# Nanobody substitutions against a TfoX N-terminal domain-containing protein

Target, a TfoX N-terminal domain-containing protein from Nocardiaceae: MAYDELLADRIRDALRDQESLREQKMFGGLAFMVRDRMVVCVGTENRALLVRVDGVREPEYLQLDGAHHAVMGKGRSMGEGWITVDAEALTSEQALQFWVGAALEHHADT

Starting nanobody, numbered sequentially like the target: QVQLVESGGGLVQAEGSLRLSCLVSGDISTAYAMGWYRQAPGKQREFVARIGILGNLKYADSVRGRFTISKDNSKKTLYLQMGSLQPEDTAVYYCRLISLGNYWGQGTQVTVSS

This is the structural model for those sequences.
Amino acid sequence: MAYDELLADRIRDALRDQESLREQKMFGGLAFMVRDRMVVCVGTENRALLVRVDGVREPEYLQLDGAHHAVMGKGRSMGEGWITVDAEALTSEQALQFWVGAALEHHADT
Amino acid sequence: QVQLVESGGGLVQAEGSLRLSCLVSGDISTAYAMGWYRQAPGKQREFVARIGILGNLKYADSVRGRFTISKDNSKKTLYLQMGSLQPEDTAVYYCRLISLGNYWGQGTQVTVSS
């Protein structure tokens, strides 16, 4: 199980000022936990980042480049608001900060 | 570095109105989200209203239809217009900026008398 270590470093830096930041292996990748709840998970391959966003706005997020509704093995949906973002869509710092920000917004509501 | 300062709180009679302001020092770019939370004595801090990263507005059910959140980027100010106030709205109201850092204001007291 190999997650994208360079992306993980970028995520770690972006979240460094969050309360109770910790890392946990899950979903085959590296989850970043804030206050014991996941904000994002760094994965492998073309679905490099797993985020949870406001489910009411999921359709709007899915129109953005590289965004896909997240599924588990056997094609099972992970639920409303779970999105994977392709590695190619995260090369800019602006794109990374957008998706981290979307996840932090949802995390603040839960 | 970002700092948030709330103002506009006070004592108001039930059914009255108040407008809260939150002045942001620093870059308030709308990359993420901005919002209002409140905390009554002995209770947990609760969500009131937010302007999200997509520009969407969200309200707690208890305030929907009575409160309006807005912002003025030129003045670097977030607003909460509160109408039809009830004693249950009594709380310290906090401004929050959701960004790479986690920023809260000091709070402003709102007291609604019956």

All structures and effects on binding are model predictions, and none has been measured.

## CDR2 and the neighboring loops

The first candidate combines Y32Q, L54F and R96F, and it underperforms the starting nanobody in silico. In the starting design, binder Y32 lies against target Q97 and G101 and hydrogen-bonds to the Q97 backbone. Binder L54 rests on target R57, E60, Y61 and F98, while binder R96 only grazes target A108. The candidate has no reliable pose, so the cause is unresolved and the starting design remains the template.

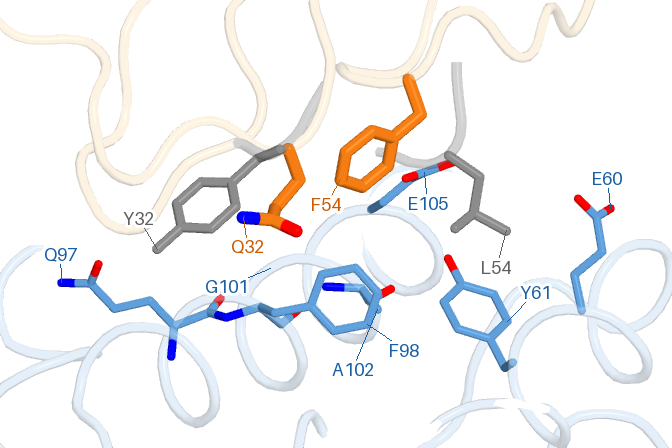
Y32Q and L54F are overlaid on the earlier pose near target Y61, Q97 and F98, with old side chains gray, new ones orange and target residues blue. The close-ups each come from a single predicted structure, whose polar contacts are dashed; some don't hold up in repeat predictions, and the text doesn't count them.

N56H, in CDR2, is favored by the calculation. Histidine keeps the asparagine's contact with target R57 and adds a hydrogen bond to target E60, the likely source of the gain. This candidate becomes the template.

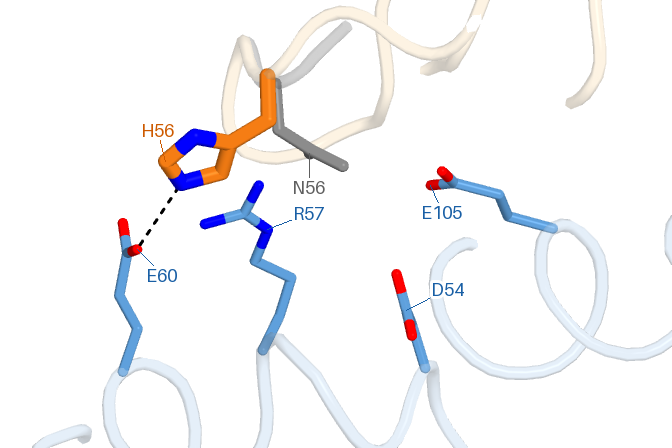
N56H is shown with target D54, R57, E60 and E105.

Together, R50K, I53Y and H56Y are expected to hurt greatly. In the template, binder R50 forms salt bridges with target E105 and D109, and binder H56 bonds to target E60. Binder I53 sits against target Y61, F98, G101 and A102, where tyrosine may be too bulky. No dependable pose is available to test that idea, and the template stands.

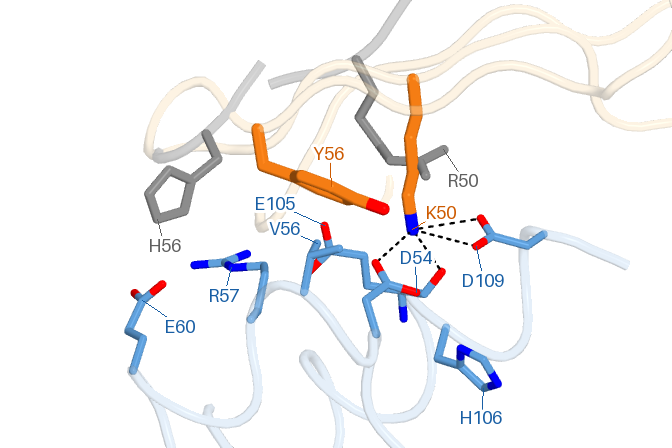
R50K and H56Y appear near target R57, E60, E105 and D109.

## Positions facing target E105, A108 and D109

By the score, R50L is about level with the template and is not adopted. Leucine gives up both salt bridges and only brushes target E105 and A108. The pose also shifts: binder Y32 gains contacts with target Q97, G101 and L104, while binder I53 leaves target Y61. The new contacts may offset the losses.

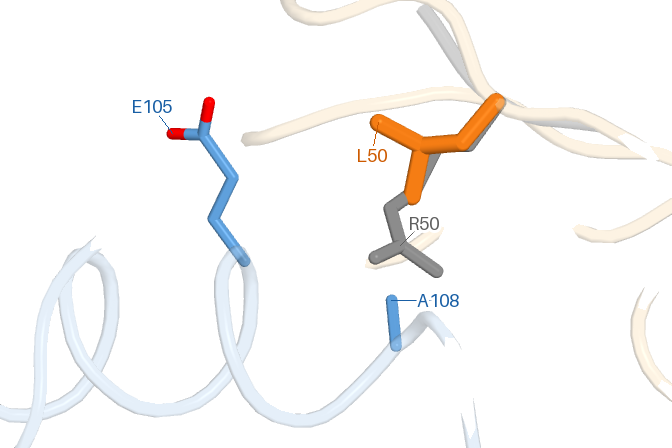
R50L is shown beside target E105 and A108, with the old binder overlaid on the new pose.

The calculation disfavors the pair A33H and K58T, which is dropped. Binder A33 loses its contact with target E105, and binder K58 its salt bridge with target D109; neither replacement engages the target consistently. Binder R50 also lets go of target E105. A weaker hold on this acidic patch is a plausible cause, though the two substitutions cannot be separated.

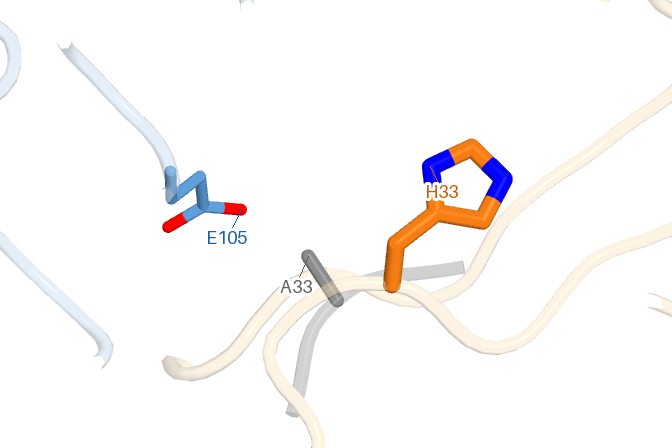
A33H is shown next to target E105.

R96N makes little difference in silico, so the template is unchanged. This CDR3 arginine only skims target A108, and asparagine makes no lasting contact. The salt bridge between binder R50 and target E105 also disappears, suggesting that this bridge alone is dispensable.

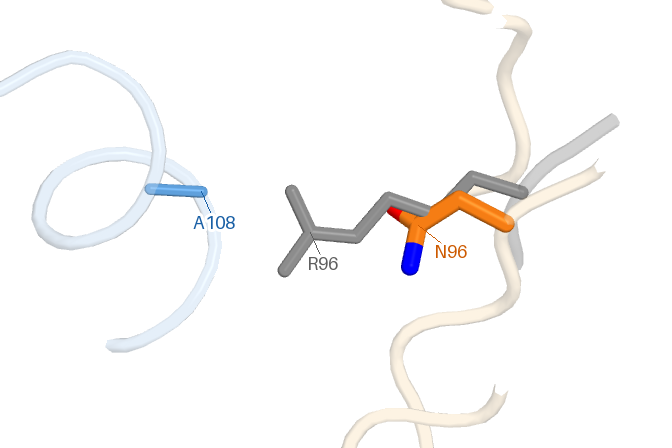
R96N is shown near target A108.

## CDR1, CDR3 and CDR2 position 56

A candidate carrying T30S, A31G and L100Q outperforms the template in silico and replaces it. Where binder T30 simply touched target Q97, serine hydrogen-bonds to Q97 and to the backbone of target Q94. Glycine at binder position 31 loosens the contact with target F98. In CDR3, Q100 keeps leucine's contact with target A14 and its backbone bond to target Q18, but leaves target Q97 and V100. The new CDR1 hydrogen bonds may explain the gain, although no substitution is tested alone.

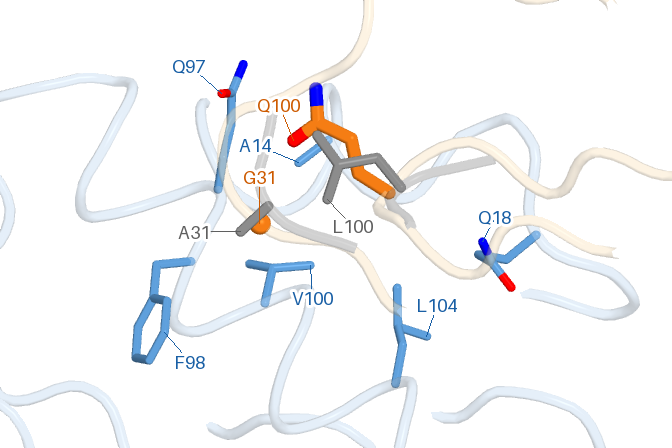
L100Q and A31G are shown with target A14, Q18, Q97 and F98.

The reversion H56N is inferior by the score. Asparagine still touches target R57 but loses the hydrogen bond to target E60, and a backbone bond from binder S99 to target Q18 goes too. Histidine is thus preferred to asparagine in two backgrounds, and it stays.

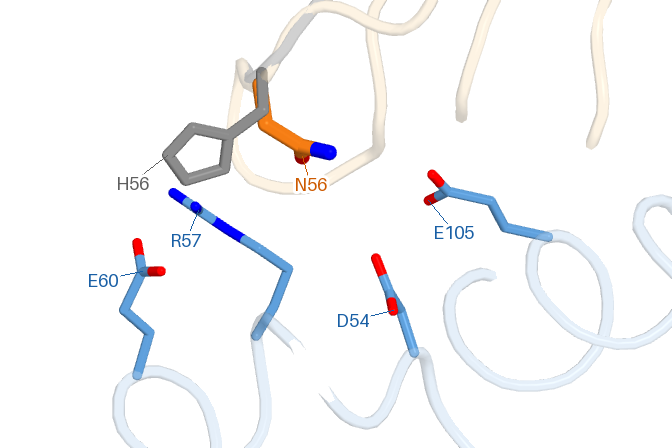
H56N is shown with target D54, R57, E60 and E105.

With A33Y and Q100T, the candidate underperforms by a wide margin in silico and is discarded. Tyrosine touches target E105, as alanine did. Threonine loses the backbone bond to target Q18 and barely reaches target A14, while binder S30 loses a hydrogen bond to target Q97. Both loops appear less well anchored, but either substitution could be responsible.

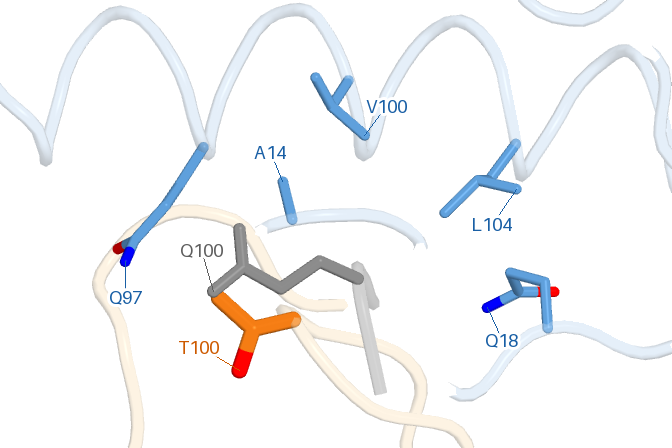
Q100T is shown among target A14, Q18, Q97, V100 and L104.

G31Q with H56D is expected to help, and the pair enters the template. Glutamine restores contact with target F98. Aspartate trades histidine's bond to target E60 for a salt bridge with target R57, although it lies close to the like charges of target D54 and E105. Binder S99 now meets target G101, and the backbone of binder G101 bonds to target Q18. Together these gains probably outweigh the repulsion.

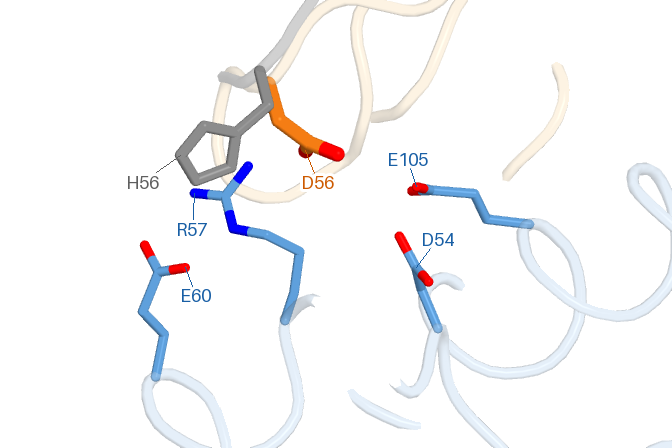
H56D is shown with target D54, R57, E60 and E105.

## The hydrophobic patch and its surroundings

The calculation strongly disfavors I53F with I98L, and the template is kept. Binder I98 makes only glancing contact with target L104, E105 and A108. Binder I53, by contrast, nestles between the target's aromatic Y61 and F98 and its small G101 and A102. Phenylalanine may overfill that space, but the candidate's pose is too uncertain to tell.

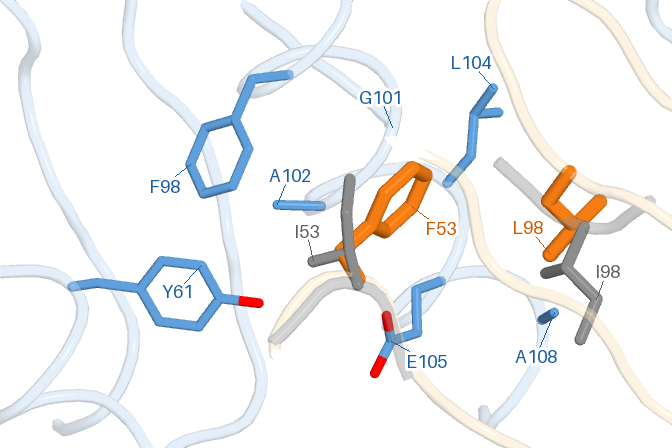
I53F and I98L are overlaid on the earlier pose near target Y61, F98, L104 and E105.

A combination of I53F, L54R and Y103F is also far inferior by the score and is set aside. Binder Y103 has only a marginal contact with target D17. Arginine replaces a leucine that rests on target R57, Y61 and F98, so it could bring positive charge against R57 and the aromatic rings. Without a credible pose, both this and crowding at position 53 remain inferences.

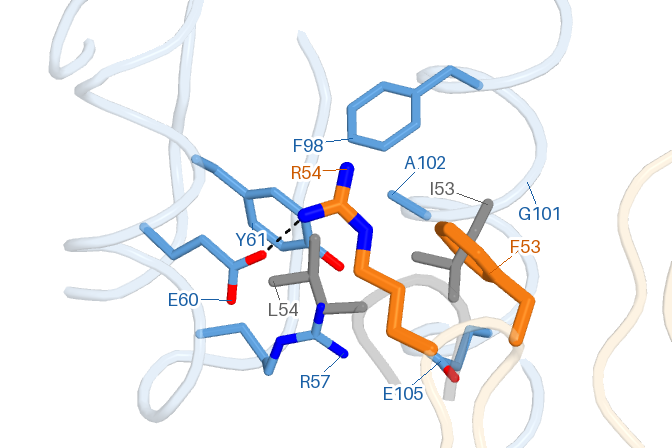
I53F and L54R appear near target R57, Y61, F98 and A102.

S30K, I98P and N102S together are expected to hurt substantially and are not retained. Lysine loses serine's hydrogen bond to target Q94, and binder Q31 leaves target F98. However, proline sits more closely on target L104 and E105 and gains a backbone bond to target Q18, while binder position 102 exchanges contact with target D17 for a hydrogen bond to target E19. These mixed changes do not clearly explain so large a decline.

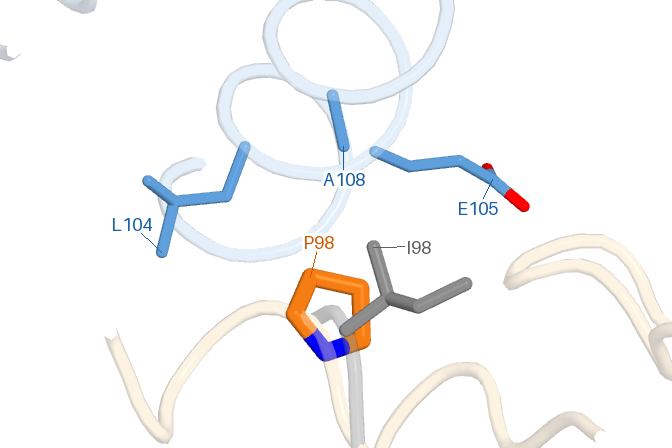
I98P is shown with target L104, E105 and A108.

## Positions facing target R57, E105 and the D17–Q18 loop

On its own, R50S underperforms sharply in silico, so arginine stays. Serine loses the salt bridges with target E105 and D109 and makes no stable contact. Target D17 also changes partner from binder N102 to binder Y103. Because leucine was tolerated in an earlier template, lost charge may not be the whole explanation; serine may also be too small to reach the target.

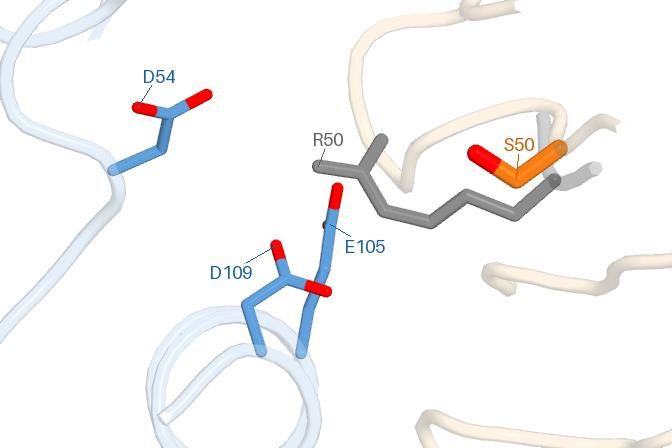
R50S is shown with target D54, E105 and D109.

The score places a candidate with I53P, D56N and G101R far below the template, which is retained. Proline removes the backbone NH at binder position 53, where the backbone hydrogen-bonds to target E105. Asparagine cannot form the salt bridge with target R57, and arginine replaces a flexible glycine whose backbone bonds to target Q18. Any of these could matter, and no trustworthy pose emerges.

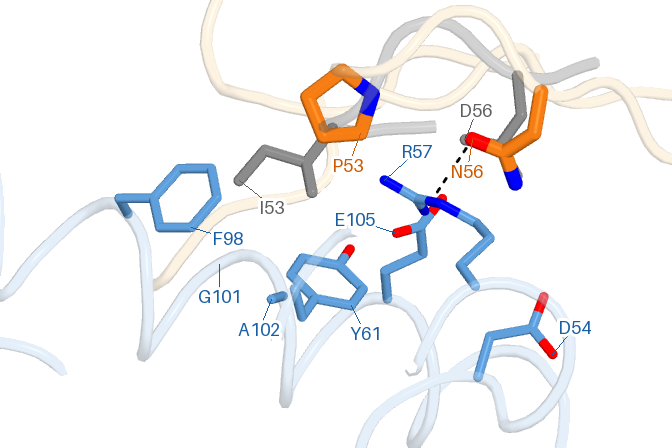
I53P and D56N appear near target R57, Y61, F98 and E105.

Q31A, D56N and N102D are, as a set, heavily disfavored by the calculation and left out. Alanine loses the contact with target F98, asparagine keeps only a faint contact with target R57, and binder S30 no longer bonds to target Q94. Binder position 102 moves from target D17 to a salt bridge with target R35. That bridge and new contacts from binder Y32 apparently do not make up for the losses.

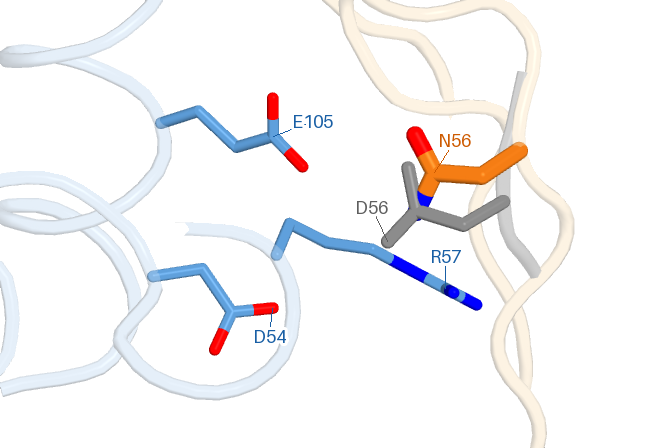
D56N is shown with target D54, R57 and E105.

## The resulting interface

The best design carries T30S, A31Q, N56D and L100Q relative to the start. It is far superior by the score, and its interface is predicted with confidence.

Final sequence: QVQLVESGGGLVQAEGSLRLSCLVSGDISSQYAMGWYRQAPGKQREFVARIGILGDLKYADSVRGRFTISKDNSKKTLYLQMGSLQPEDTAVYYCRLISQGNYWGQGTQVTVSS

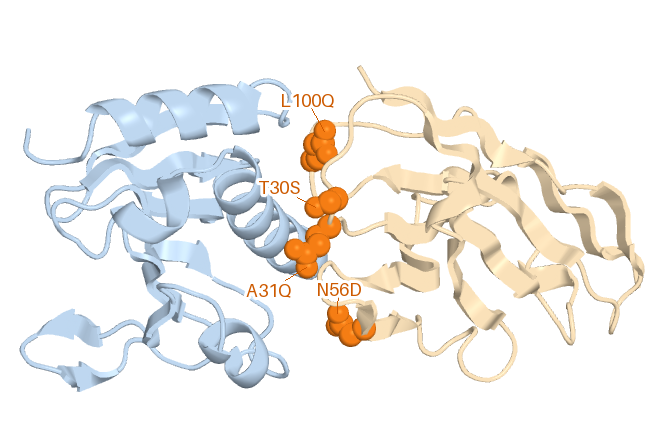
The final complex is shown with the target pale blue, the binder pale orange and the side chains that differ from the start as orange spheres.

The predictions favor aliphatic side chains at binder positions 53 and 54, with I53 and L54 covering target Y61 and F98. Every candidate that puts an aromatic residue, proline or arginine at these positions lacks a reliable pose, although each carries other substitutions too.

Around this core, the favored design matches the target's charges. Binder R50 and K58 face target E105 and D109, with the small A33 alongside. Leucine is tolerated at position 50 in a shifted pose, whereas serine is best avoided. Position 56 does better with a polar partner on the target, through histidine bonding to E60 or aspartate pairing with R57, than with asparagine.

At the edges, the predictions favor binder S30 bonding to target Q94, binder Q31 against target F98, and a CDR3 backbone that reaches target Q18, although these preferences come from combined substitutions. Binder position 96 contributes little and accepts asparagine.